# Substitutions in a nanobody against the protease Prp

A cysteine on a helix marks this site on the ribosomal processing cysteine protease Prp from Erysipelotrichaceae. All structures and binding effects here are computed, and none has been tested experimentally.

Target: MIYVYLNQKDRQIGSVKITGHADSTTETLDLVCAEVSAVSVGILNAIDTLCEGSCLIQMESGFVSIEVQSNSDTLQIILKTLVIQLETIINTNKKYIKMIRREV

Starting nanobody: QVQLVESGGGLVQPGGSLRLSCAASGSRSILASMGWYRQAPGEQRESVASMTLFGGTNYADSVKGRFTISRDNAKNTVALQMNSLKPEDTAVYYCHAQYLRRGEAFDYWGQGTQVTVSS

Modelled complex:
């Protein structure tokens, strides 16, 4: 199971955390893991390229944490794009990935 | 600078098993994937198995069902379990990692470990 933890306030994203791992031979879970990996790596690369230094980023196997340090309109568009892409994956894979939203 | 350290190669009989291990160190760049390539004498280096950040896997057709890539949660470490080994699997096996920085890809390679499958 992959979990996406989204913290936001007034429609501004403060943090995104993605956690989970493939611990099964299920092909559908493996595909979801590949999709989440591609989206996550691509968005991290976009932040590094377009908004360098704006976030505290932690990466480990099966874990990504993005915490906003220096907010901007450009960064928020990138983070909202990440959320939309993850929701797109969730809509067809509800057994394997969930989003948990928190308004702070 | 990234360093990749491989271990676990050796000599084994056909039908046998080996487990390769690789650890990556020294980078704060985005780790896109880790995996294994192999190269037999006089041949091109070919992909064997790879694993993405959240555990998506890819295997060469020639090793599917026999080889399994896995990872250790403690470090950026991947392992390759090689079962039902055949003489055709004889090669130097290289750990590979791809990192991204500012939109560019950087590939890193280990020194290689010899796997020999022979009667």
């Amino acid at each position: 199971m992959i979990y996406v933890y989204l913290n936001q306030k007034d429609r501004q994203i403060g943090s995104v955390k993605i956690t989970g791992h493939a611990d099964s031979t299920t092909e559908t879970l493996d595909l979801v893991c590949a999709e989440v990996s591609a989206v996550s790596v691509g968005i991290l690369n976009a932040i590094d390229t377009l908004c360098e230094g704006s976030c505290l980023i932690q990466m480990e196997s099966g874990f990504v944490s993005i915490e906003v340090q220096s907010n901007s309109d450009t960064l928020q568009i990138i983070l909202k794009t990440l959320v939309i892409q993850l929701e797109t994956i969730i809509n067809t894979n509800k057994k394997y990935i969930k989003m948990i939203r928190r308004e702070v | 600078q990234v360093q990749l350290v491989e271990s676990g190669g050796g000599l084994v009989q056909p039908g046998g098993s080996l487990r390769l291990s690789c650890a990556a160190s020294g980078s704060r760049s985005i780790l896109a994937s880790m995996g294994w390539y192999r190269q037999a004498p006089g041949e091109q280096r070919e992909s064997v198995a790879s694993m993405t950040l959240f555990g998506g896997t890819n295997y060469a057709d020639s090793v599917k069902g026999r080889f399994t890539i896995s990872r250790d949660n403690a470090k950026n470490t991947v392992a390759l379990q090689m079962n039902s080994l055949k003489p055709e699997d004889t090669a130097v096996y290289y750990c590979h990692a791809q990192y991204l920085r500012r939109g560019e890809a950087f590939d890193y390679w280990g020194q290689g470990t010899q796997v020999t499958v022979s009667s």

Numbering runs sequentially along each chain, without an antibody scheme. Of the nanobody's three binding loops, CDR2 lies against target Cys33, Ser37 and nearby strands, CDR1 meets Leu44 and Met59, and CDR3 reaches Asn45, Asp48 and Glu52. Each variant modifies the working design, the best so far.

Variant 1. Alanine in place of binder Phe54 and asparagine in place of Gly103 — predicted effect: strongly unfavorable for binding. Phe54 nestles among target Ile18, Val36, Phe63 and Val64, while the Gly103 backbone hydrogen-bonds to target Asn45 and Thr49. The variant cannot be placed reliably. Removing the ring plausibly empties a hydrophobic pocket, but either substitution could be responsible.

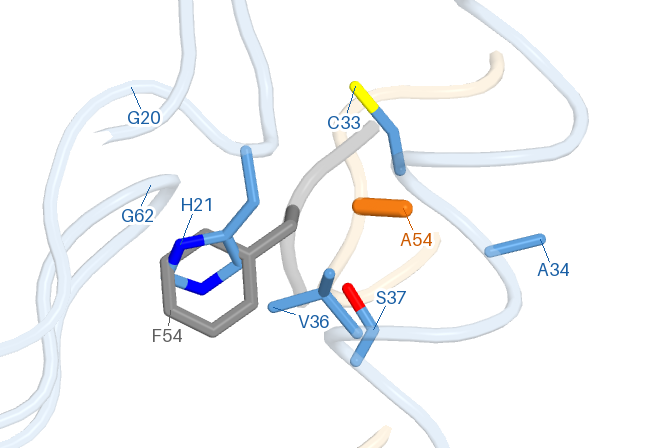
Alanine (new, orange) in place of Phe54 (old, gray), with target Cys33, Val36 and Ser37 in blue. Here and below, any dashes link polar atoms that lie close in one sampled model; the discussion ignores those that don't recur across predictions.

Variant 2. With tyrosine in place of Gly55 and serine in place of Gly103, this binder is predicted to bind far less tightly. Gly55 only grazes target Ala22, Asp30, Cys33 and Ser37. No dependable arrangement emerges, perhaps because one or both glycines allow a backbone shape that other residues resist.

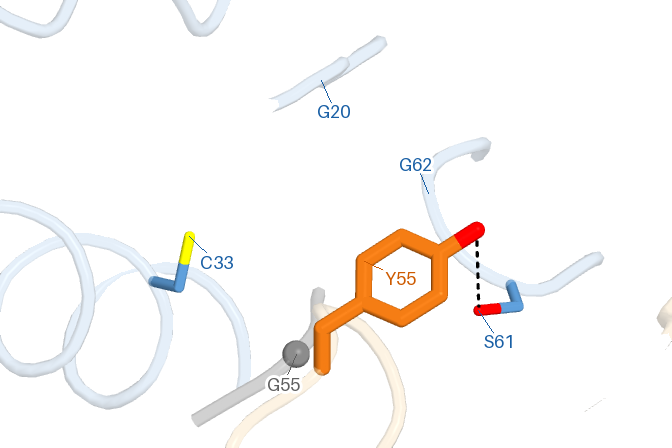
Tyrosine in place of Gly55, near target Cys33, Ser61 and Gly62.

Variant 3. Serine in place of Gly55 with tyrosine in place of Arg102 produces much looser predicted binding than the working design. Binder Arg102 forms a salt bridge with target Glu52, which uncharged tyrosine cannot reproduce. The variant's position is too uncertain to reveal new contacts.

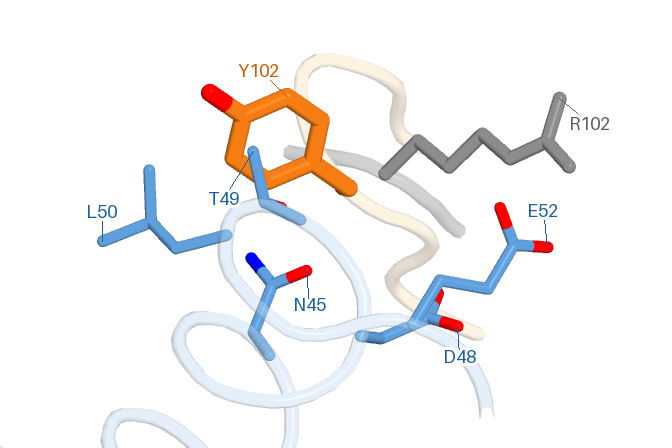
Tyrosine in place of Arg102, overlaid on the earlier pose beside target Asp48 and Glu52.

Variant 4. Methionine in place of Leu100 and tyrosine in place of Arg102 — predicted effect: unfavorable. Methionine loses most of leucine's packing against target Val41 and Asn45. Tyrosine trades the Glu52 salt bridge for a hydrogen bond and packing, and binder Gly103 loses its bond to target Thr49. Because Tyr102 permits a defined complex here, Ser55 probably contributes to the previous result.

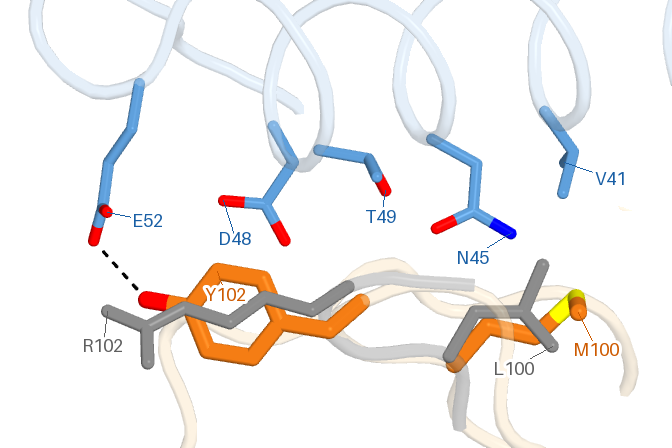
Methionine and tyrosine in place of Leu100 and Arg102, with target Val41, Asn45 and Glu52.

Variant 5. With valine in place of Leu53 and alanine in place of Gly56, this binder is expected to bind more tightly, and it becomes the working design. Valine keeps the backbone bond to target Gly62 and packs against Ser37 and Met59, giving up Val41, Val64 and a hydrogen bond to Ser37. Alanine rests on target Cys33 and Ala34, which glycine only skims. That added packing may outweigh the losses, which include one hydrogen bond from binder Thr57 to target Asp30.

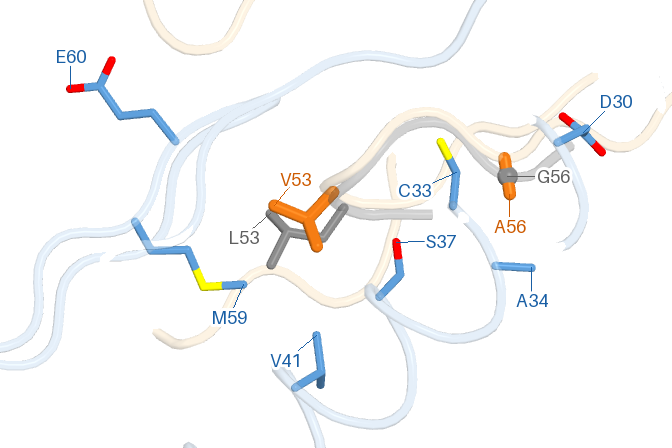
Valine and alanine in place of Leu53 and Gly56, with target Cys33, Ala34 and Met59.

Variant 6. Asparagine in place of Phe54 with tyrosine in place of Arg101 produces much looser modeled binding. The variant has no trustworthy placement. Small, polar asparagine seems ill suited to phenylalanine's hydrophobic surroundings, and tyrosine cannot keep Arg101's salt bridges to target Asp48 and Glu52.

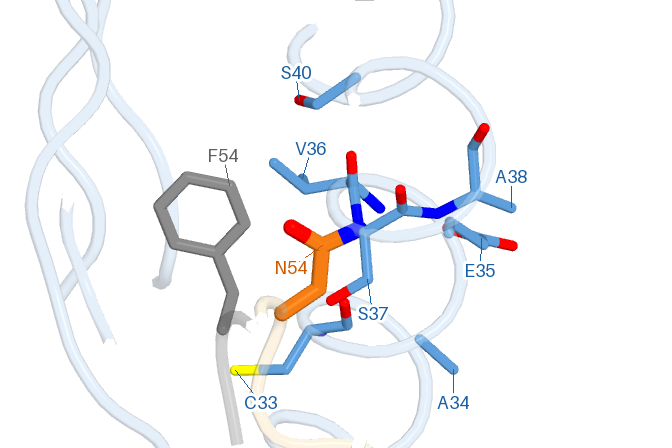
Asparagine in place of Phe54, overlaid on the earlier pose beside target Cys33, Val36 and Ser37.

Variant 7. Arginine in place of Ser29 and tyrosine in place of Phe106 — predicted effect: favorable, and both carry forward. Neither original residue contacts the target steadily, nor does Tyr106, and Arg29 merely brushes target Met59. Binder Ile30 gains packing against target Asp48, but the contacts leave the improvement largely unexplained.

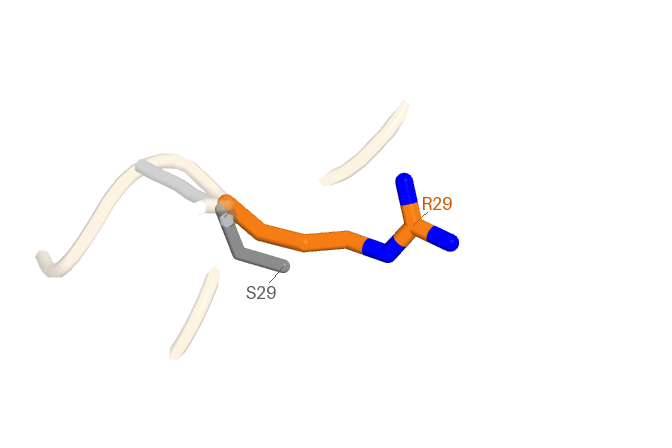
Arginine in place of Ser29, with no target residue close enough to draw.

Variant 8. With valine in place of Leu100 and lysine in place of Arg102, this binder is predicted to bind less tightly. Lysine preserves the salt bridge to target Glu52, but the shorter valine misses target Val41, which Leu100 reaches in the working design. Binder Gly103 also loses its Thr49 bond. Conserving charge apparently does not guarantee the loop's fit.

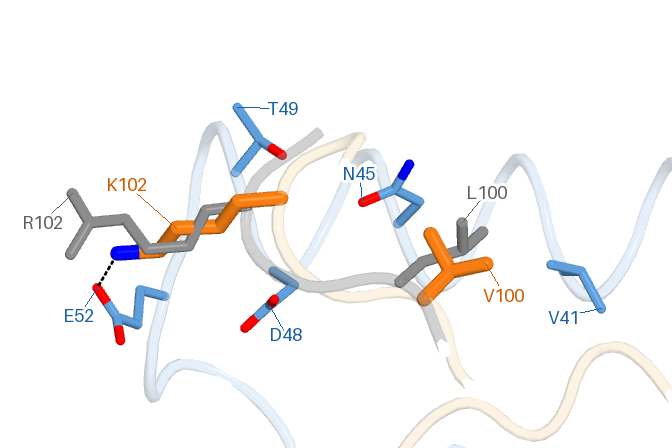
Valine and lysine in place of Leu100 and Arg102, with target Val41, Asn45 and Glu52.

Variant 9. Asparagine in place of binder Ile30 with alanine in place of Gly55 produces far looser predicted binding. Isoleucine lies against target Leu44, Asn45 and Asp48, which polar asparagine scarcely meets. CDR3 also loses Leu100's packing against Asn45 and Arg102's bond to Asp48, suggesting that Ile30 helps seat that loop. Ala55 adds little contact and may share the blame.

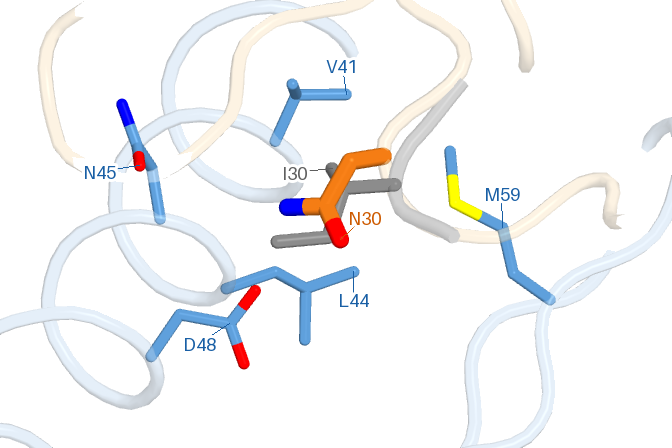
Asparagine in place of Ile30, with target Leu44, Asn45 and Asp48.

Variant 10. Proline in place of Val53 and valine in place of Gly55 — predicted effect: strongly unfavorable. Proline retains the bond to target Gly62 and shifts packing from Ser37 to Val41, while Val55 makes only glancing contacts. These changes hardly explain so large a drop, though backbone strain might.

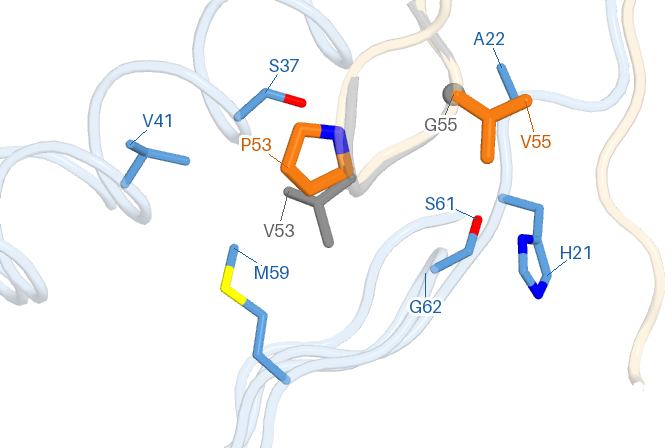
Proline and valine in place of Val53 and Gly55, with target Ser37, Val41 and Gly62.

Variant 11. With aspartate in place of Thr57 and valine in place of Leu100, this binder is expected to bind less tightly. Aspartate keeps the backbone bond to target Asp30 but brings two negative charges together. Val100 again falls short of target Val41, so repulsion and lost packing may both contribute.

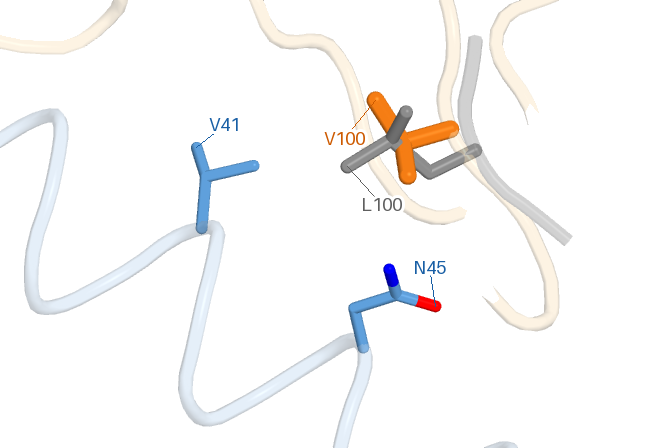
Valine in place of Leu100, with target Val41 and Asn45.

Variant 12. Threonine in place of binder Met34 with valine in place of Thr52 produces tighter predicted binding, and both enter the working design. Position 34 has no stable target contact before or after. Valine swaps threonine's hydroxyl for a methyl, losing a hydrogen bond to target Ser37 while still packing there. Binder Val53, Phe54 and Ala56 gain packing against target Val64, Cys33 and Asp30 respectively, suggesting that a snugger loop can outweigh one hydrogen bond.

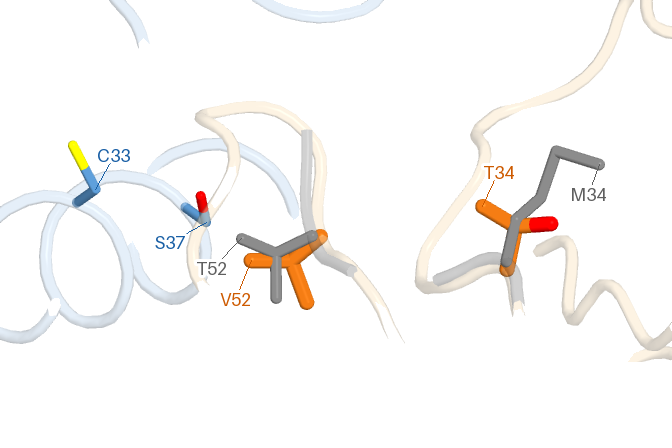
Threonine and valine in place of Met34 and Thr52, with target Cys33 and Ser37.

Variant 13. Tyrosine in place of Leu31 and leucine in place of Arg102 — predicted effect: strongly unfavorable. Tyrosine still leans on target Met59, and Leu102 retains the backbone bond to target Asp48. The Glu52 salt bridge disappears, a plausible cost, as does binder Val53's packing against target Val64.

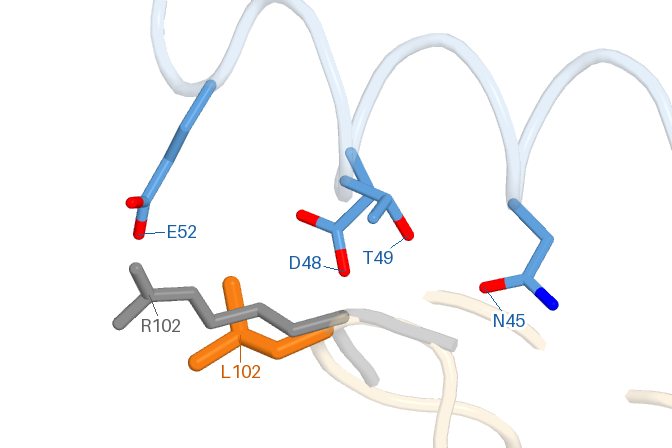
Leucine in place of Arg102, with target Asp48 and Glu52.

Variant 14. With glycine in place of Met51 and valine in place of Gly103, this binder is predicted to bind far less tightly. Removing methionine forfeits packing against target His21, and Val103 loses the backbone bonds to target Asn45 and Thr49. A branched side chain may prevent the close approach that glycine allows.

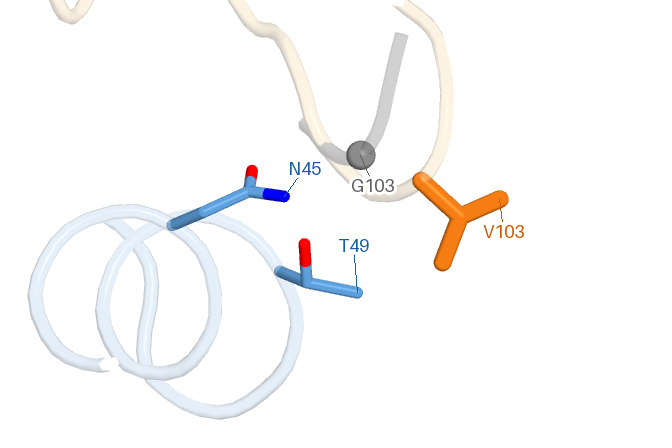
Valine in place of Gly103, with target Asn45 and Thr49.

Variant 15. Alanine in place of Leu31 with glutamate in place of Thr57 produces much looser computed binding. Alanine hardly reaches target Met59, and CDR1 appears to shift, with binder Arg29 and Ile30 engaging Met59 while Ile30 leaves target Leu44 and Asp48. Glutamate makes a backbone bond to target Asp30, though its negative charge may be unwelcome there.

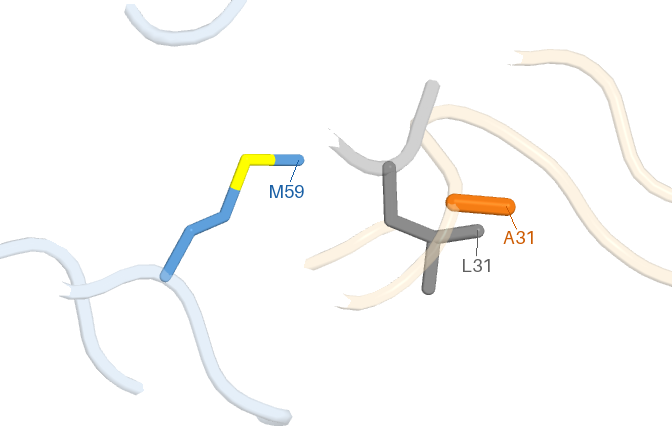
Alanine in place of Leu31, with target Met59.

Variant 16. Alanine in place of binder Val52 and threonine in place of Arg102 — predicted effect: strongly unfavorable. Alanine gives up most packing against target Ser37. Threonine keeps the backbone bond to target Asp48 but has no charge to pair with Glu52. Binder Asn73 also releases target Ser61, so the cost is probably spread across the interface.

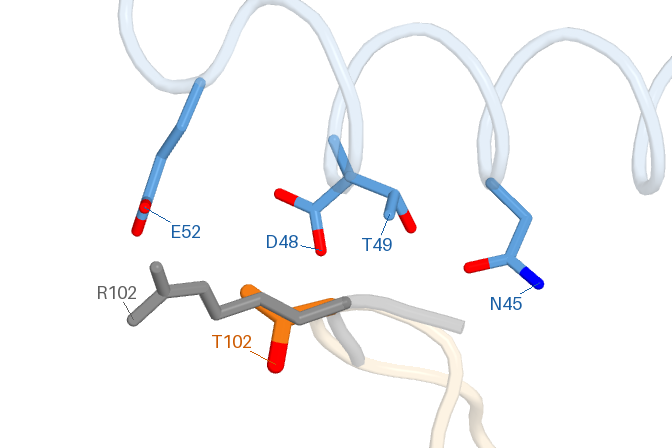
Threonine in place of Arg102, with target Asp48 and Glu52.

The best design overall is variant 12, predicted to bind far better than the start. It carries Arg29, Thr34, Val52, Val53, Ala56 and Tyr106, and its interface is modeled with confidence.

Final nanobody: QVQLVESGGGLVQPGGSLRLSCAASGSRRILASTGWYRQAPGEQRESVASMVVFGATNYADSVKGRFTISRDNAKNTVALQMNSLKPEDTAVYYCHAQYLRRGEAYDYWGQGTQVTVSS

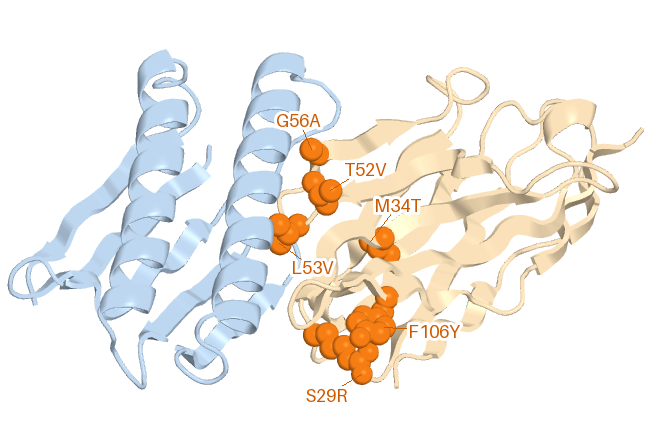
The final complex, with the target pale blue, the binder pale orange and substituted side chains as orange spheres.

Because substitutions come in pairs, each position's preference is an inference. The predictions favor a compact, hydrophobic CDR2, with aromatic Phe54 among target Ile18, Val36, Phe63 and Val64, and Met51 against target His21. Modest nonpolar side chains at binder positions 52, 53 and 56 suit the surface around target Cys33 and Ser37. They also favor sizable aliphatic residues at binder positions 30, 31 and 100, facing target Leu44, Met59 and Asn45, and arginine at 102 to pair with target Glu52. They argue against replacing binder Gly55 or Gly103, shrinking Phe54 or Leu100, removing CDR3's positive charges, or putting an acidic residue at binder position 57 beside target Asp30.